Minibinder variants against a putative pterin-4-alpha-carbinolamine dehydratase

The target is a putative pterin-4-alpha-carbinolamine dehydratase.

Target sequence: MKLSEENCRPIEKGERPLSGSEVQELSREVPGWAQRNAAIEREFSFKDFSEAMEFVNTVAGLAASEDHHPDISIMYNKVGLRLETHKIGGLSRNDFILAAKIDEMKAH

Starting binder sequence: MKKYRAKAIAIISDEKKLLLDGMVEMTKDGKLKINNEEMDWGRFLTKAPLIVAKKYNAENIFLHAEFFDEDGRLFATLDFPLTLEELEQ

Folding the sequences together gives this model.
Amino acid sequence: MKLSEENCRPIEKGERPLSGSEVQELSREVPGWAQRNAAIEREFSFKDFSEAMEFVNTVAGLAASEDHHPDISIMYNKVGLRLETHKIGGLSRNDFILAAKIDEMKAH
Amino acid sequence: MKKYRAKAIAIISDEKKLLLDGMVEMTKDGKLKINNEEMDWGRFLTKAPLIVAKKYNAENIFLHAEFFDEDGRLFATLDFPLTLEELEQ
Repeated sequence: MKLSEENCRPIEKGERPLSGSEVQELSREVPGWAQRNAAIEREFSFKDFSEAMEFVNTVAGLAASEDHHPDISIMYNKVGLRLETHKIGGLSRNDFILAAKIDEMKAH
Repeated sequence: MKKYRAKAIAIISDEKKLLLDGMVEMTKDGKLKINNEEMDWGRFLTKAPLIVAKKYNAENIFLHAEFFDEDGRLFATLDFPLTLEELEQ
């Protein structure tokens, strides 16, 4: 099943973060996202501020629907997204599911 | 509905103007709500800066804003100039 077709799930207490090998495998599904410490990040660039804001609105709606939220950095026509699962101090499958869904927004 | 702390300033001619320091809510479809008014992110980020830009007859402003979640973590930052034309869109 494609990651983008999955849904985020609540993270349970005591759940471990993904291992390095699991992160490597999942990162192949989202090749535009770079691992930075306990997170994955991607910067998106747009024609202008208006298009960047439309993307932010779409990401915010998706994040709300999945109950999993990226950190967002807005620099006019550039939007940086950072995904991690704070509850477990690392990456979870949810981070990659959301990254994959976000990538599909950009492809359309 | 999740609640966030937002701190925002506009910089006009090297002077800082406070735009917001308060609580905002996020709706279940990802919009922002303050004072019972619901709006998308673009509208939210331009509304108060537009008022301030007009008050001071500014052709452009620099927006700086930070959003903090319920645990006090910084989850959104904004740091960029906007023209009066862009604010009016």

Every structure and binding effect described here is a computational prediction, not a measurement.

Design 1, T77I with L78R, gives a large loss in predicted affinity. In the starting binder both residues lie on strand 6, where T77 forms backbone hydrogen bonds with target I72 and I74, and L78 rests against target I74. The variant cannot be placed reliably on the target. A charged arginine may be ill suited to that nonpolar contact, but this design does not separate the mutations. Neither is kept.

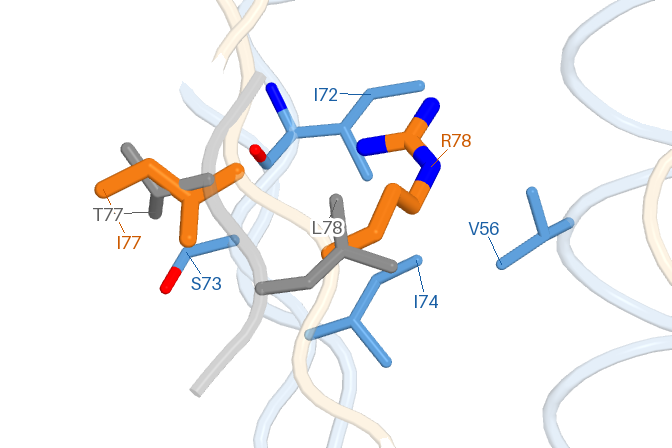
T77I and L78R laid onto the earlier design's pose, with old side chains gray, new ones orange, and target V56, I72, S73 and I74 blue. The close-ups each come from a single predicted structure, whose polar contacts are dashed; the text counts only contacts that most of the models share.

Once K2I and L82Y are made in design 2, the binder is expected to hold the target far more loosely than the starting design does. On strand 1, I2 still lies against target H69 but cannot form the lysine's salt bridge to target D67. On strand 6, L82 packs against target F49 and Y76, whereas Y82 only grazes F49. Other contacts shift in both directions, including loss of the hydrogen bond from binder D40 to target N57. Both mutations are dropped.

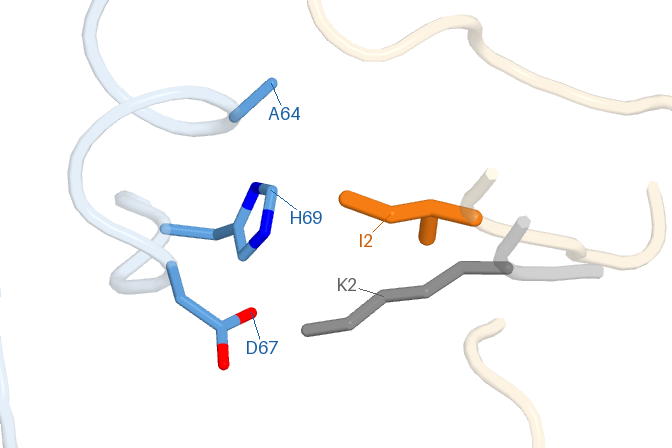
K2I with target A64, D67 and H69.

With A76K in place, design 3 is predicted to bind much worse. Binder A76, on strand 6, only brushes target I72, and the lysine variant has no dependable bound model. A long, charged side chain may fit poorly beside the paired strands. Alanine stays.

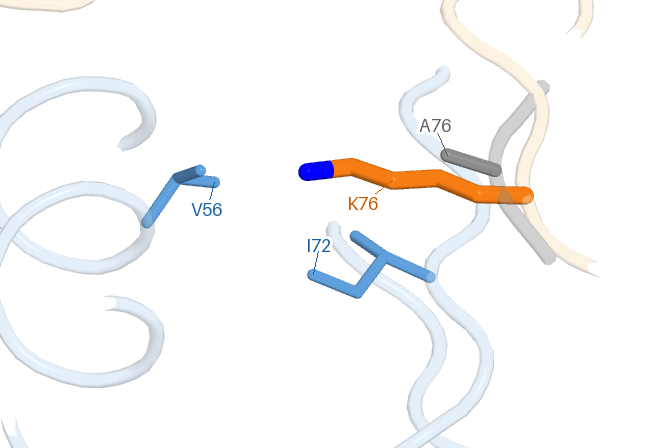
A76K laid onto the earlier design's pose, with target V56 and I72.

Design 4, R73Y, shows a large drop in computed affinity. The binder's loop arginine leans on target H86, while the tyrosine finds no consistent partner. A rigid aromatic ring may be a poor substitute for a flexible polar side chain here. The starting design remains the best so far.

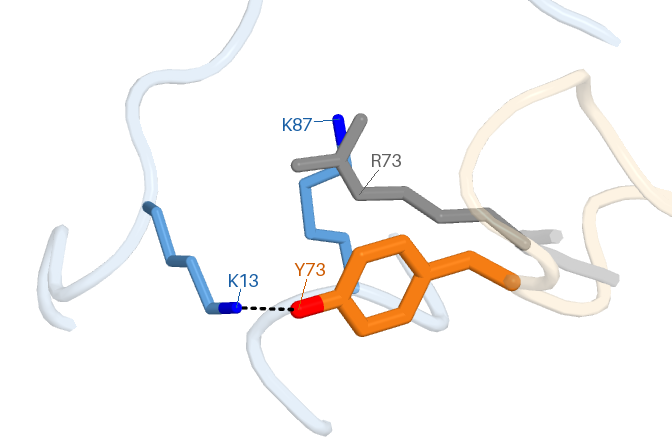
R73Y with the old binder laid onto the new pose, beside target K13 and K87.

Once L78V is made in design 5, the modelled grip is tighter than that of the best design so far. Leucine and valine both pack against target I74, so the contacts do not explain the gain. Valine is smaller and generally favors beta strands, which may help strand 6 settle against the target. L78V is carried forward.

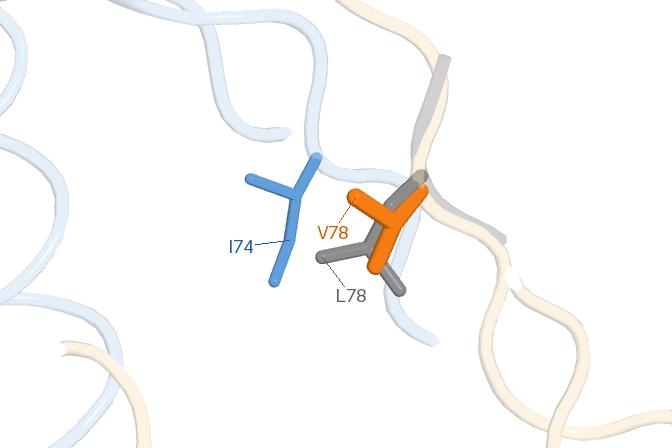
L78V with target I74.

With K28H and L45V in place, design 6 is predicted to bind worse. Binder loop residue 28 stays in glancing contact with target A64 and S65, and now also G61. On helix 1, L45 skims target M53 and I74, while V45 packs against target F49 instead. The new packing brings no net benefit, and it is unclear which mutation causes the loss. Neither is kept.

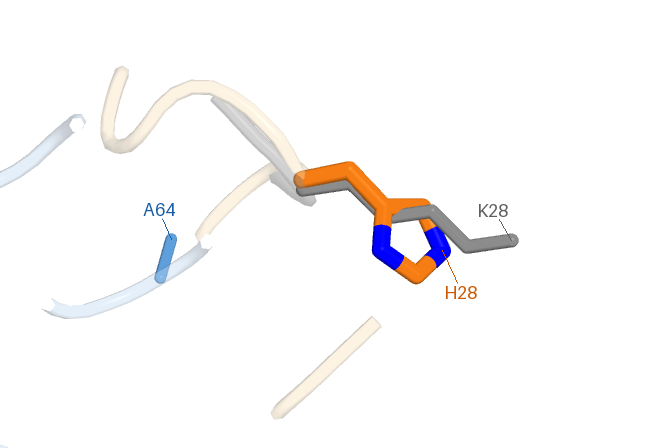
K28H with target A64.

Design 7, R73H, leaves predicted affinity about level. In the best design so far, binder R73 forms a salt bridge with target D71 and both hydrogen bonds to and packs against target H86. Histidine preserves the H86 contacts and reaches D71 with a hydrogen bond, suggesting that a polar contact can stand in for the salt bridge. Arginine stays.

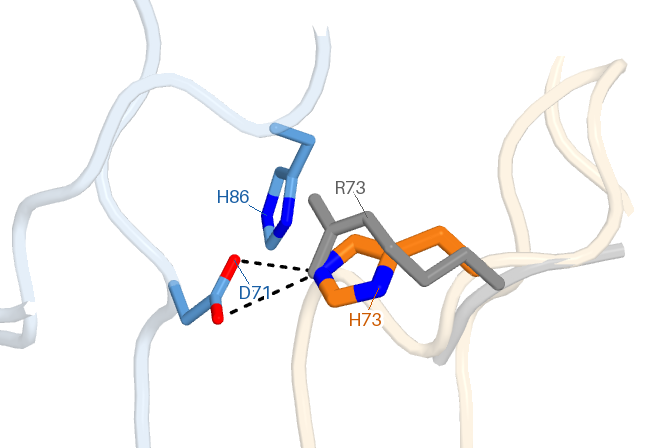
R73H with target D71 and H86.

Once Y4L and E86V are made in design 8, the binder is expected to hold the target more tightly than the best design so far. On strand 1, Y4 makes only faint contact with target H69, and L4 has no lasting contact. On helix 2, V86 gives up the glutamate's hydrogen bond to target Y76 but packs against both Y76 and target F49. A nonpolar side chain plausibly suits this aromatic patch, although Y4L may also contribute. Both mutations are carried forward with L78V.

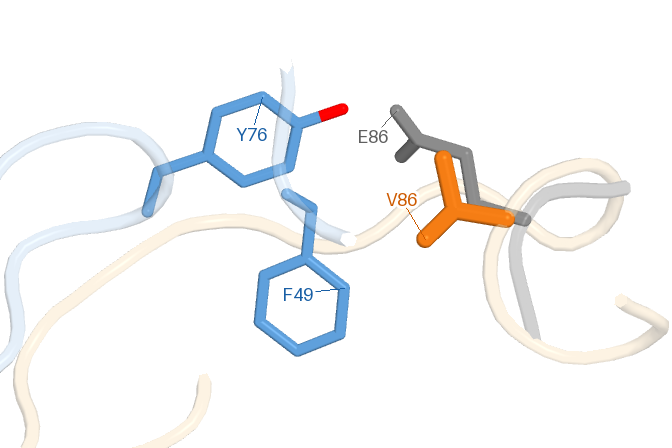
E86V with target F49 and Y76.

With G30S in place, design 9 is computed to bind worse. Binder G30, on strand 3, lies lightly against the target helix at A60, G61 and A64. Serine packs against A60 and hydrogen bonds to its backbone, and binder T77 gains a hydrogen bond to target S73. However, binder W41 loses its packing against target A60, so even a small side chain may crowd this spot. Glycine stays.

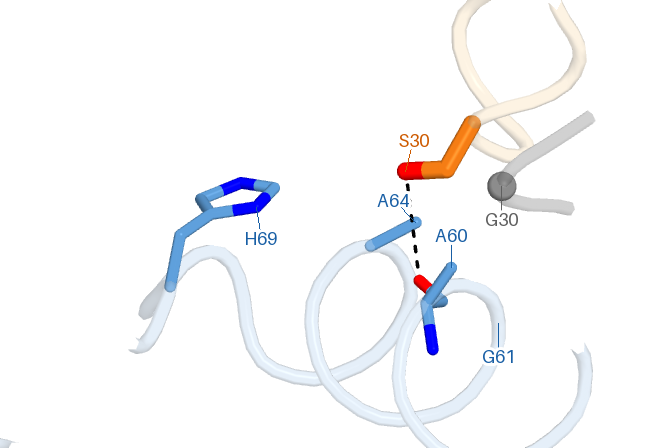
G30S with target A60, G61, A64 and H69.

Design 10, K28T with T77I, comes out about even in predicted affinity. Binder T28 grazes target A64 and S65 much as lysine does. Binder I77 keeps the backbone hydrogen bonds to target I72 and I74 and adds packing against target S73, while binder F75 and A76 settle against target H69 and I72, respectively. Tolerance of isoleucine here points to L78R as the likelier problem in design 1. Neither K28T nor T77I is kept.

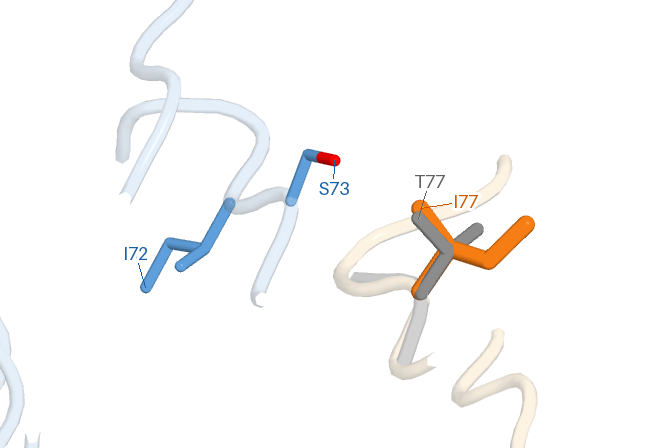
T77I with target I72 and S73.

Once W41H is made in design 11, the predicted hold is far looser than that of the best design so far. Binder W41, on helix 1, covers target V56 and A60 and has a backbone hydrogen bond with target N57. The histidine variant yields no trustworthy bound arrangement. Its smaller, more polar ring probably cannot cover this nonpolar face of the target helix. Tryptophan stays.

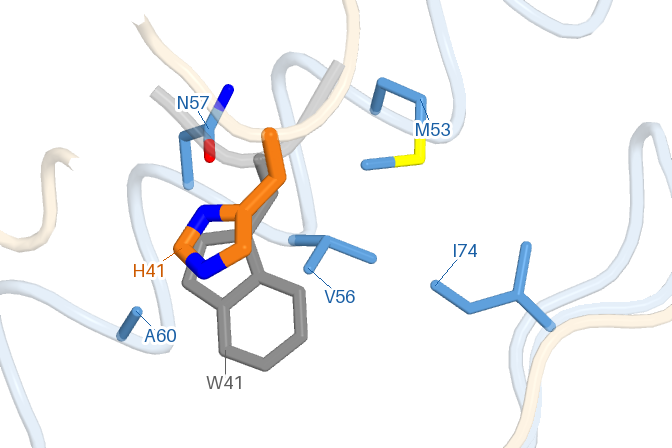
W41H with target M53, V56, N57, A60 and I74.

With W41F and R73Y in place, design 12 is expected to bind much worse. Binder F41 retains the contacts with target V56, N57 and A60, and binder Y73 hydrogen bonds to and packs against target D71 and H86. The salt bridge to D71 is gone, and binder V86 no longer packs against target F49, but these changes hardly explain so large a loss. R73Y does badly alone in design 4, so the cost of W41F is unknown. Both are dropped.

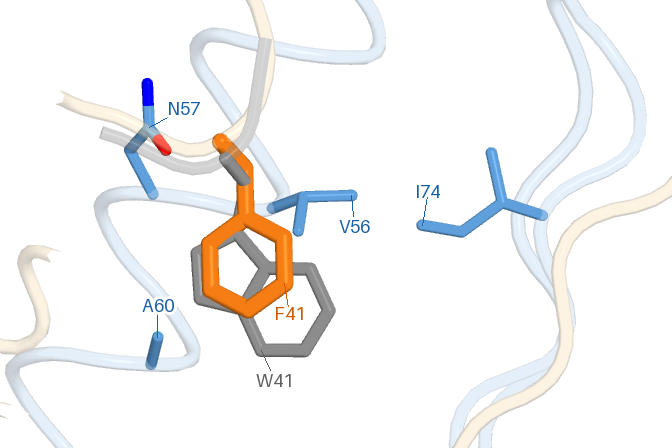
W41F with target V56, N57, A60 and I74.

Design 13, D29L, makes little difference to predicted affinity. Whether charged or nonpolar, this binder loop residue only skims target A60, G61 and A64, which suggests a peripheral role. Binder L82 picks up packing against target F49 without evident benefit. The mutation is not kept.

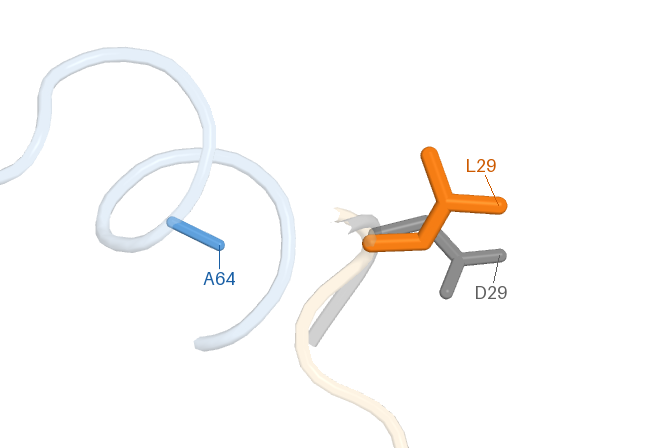
D29L with target A64.

Once M26Q and K28E are made in design 14, the modelled grip is about as tight as that of the best design so far. On binder strand 2, Q26 brushes target H69 as methionine does, and also target A60. Binder E28 stays at the fringe of target A64 and S65. Those residues are uncharged, which may be why reversing the charge matters so little. Neither mutation is kept.

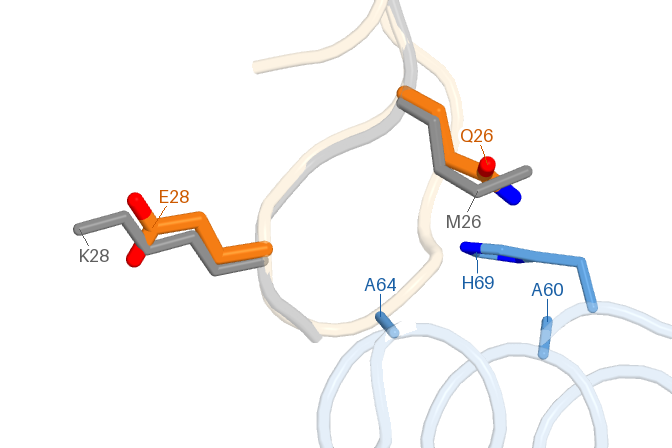
K28E and M26Q with target A60, A64 and H69.

With D40T and R73Q in place, design 15 is predicted to bind about the same. Binder loop residue 40 loses its hydrogen bond and most of its contact with target N57. Binder Q73 keeps the hydrogen bond and packing with target H86 but lacks the salt bridge to target D71. New contacts may compensate, as binder W41 packs against target N57 and I74, and binder D69 hydrogen bonds to target H69. The best design so far is unchanged.

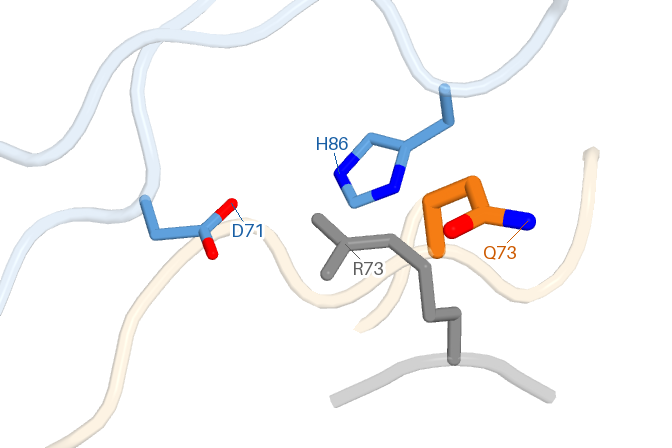
R73Q with target D71 and H86.

Design 16, F80A, gives a gain in predicted affinity. On binder strand 6, F80 lies against target F49, I74, M75 and Y76, whereas alanine packs only against Y76. Binder L82 gains packing against target F49, and binder V86 loses its packing against target Y76. The contacts alone do not explain the gain, but removing the bulky ring may let this end of the strand seat more comfortably. F80A is kept.

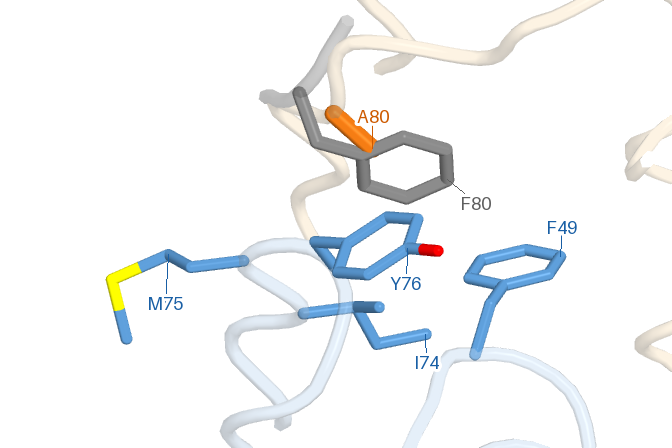
F80A with target F49, I74, M75 and Y76.

The best design overall is design 16, which carries Y4L, L78V, F80A and E86V. It is predicted to bind far better than the starting design, and its interface is modelled with confidence.

Final binder sequence: MKKLRAKAIAIISDEKKLLLDGMVEMTKDGKLKINNEEMDWGRFLTKAPLIVAKKYNAENIFLHAEFFDEDGRLFATVDAPLTLEVLEQ

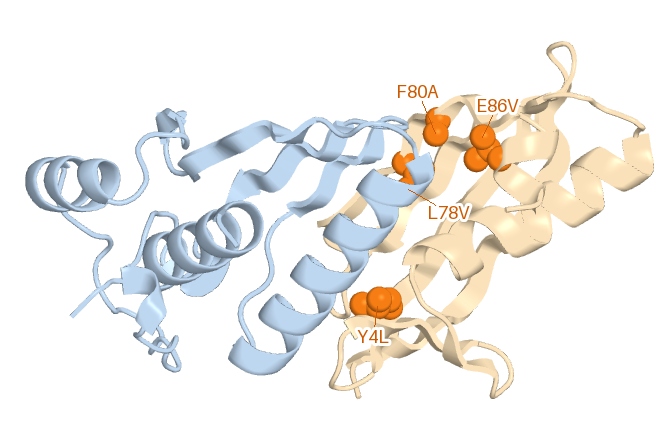
The whole final complex, with the target pale blue, the binder pale orange, and side chains that differ from the start as orange spheres.

The predictions favor a binder that pairs a strand with the target's, using the backbone of binder F75, T77 and D79 against target I72 and I74. Around this pairing they favor small to medium nonpolar side chains: binder V78 against target I74, and binder A80, L82 and V86 around target F49 and Y76. Smaller side chains improve predicted binding on their own at 78 and 80, while the evidence for V86 is shared with Y4L.

On the target helix, the predictions favor the large ring of binder W41 over target V56 and A60, with glycine at binder position 30. At binder position 73 they accept arginine, histidine or, alongside D40T, glutamine, each hydrogen bonding to target H86. The salt bridge from binder K2 to target D67 seems worth keeping, though it is not tested alone. Binder positions 26, 28 and 29 appear fairly permissive.

In the binder, the predictions argue against lysine at 76, histidine at 41, tyrosine at 73, serine at 30 and probably arginine at 78, as well as the pairs K2I with L82Y and K28H with L45V. Added contacts do not reliably improve predicted binding, and a side chain's fit appears to matter more than how much of the target it touches.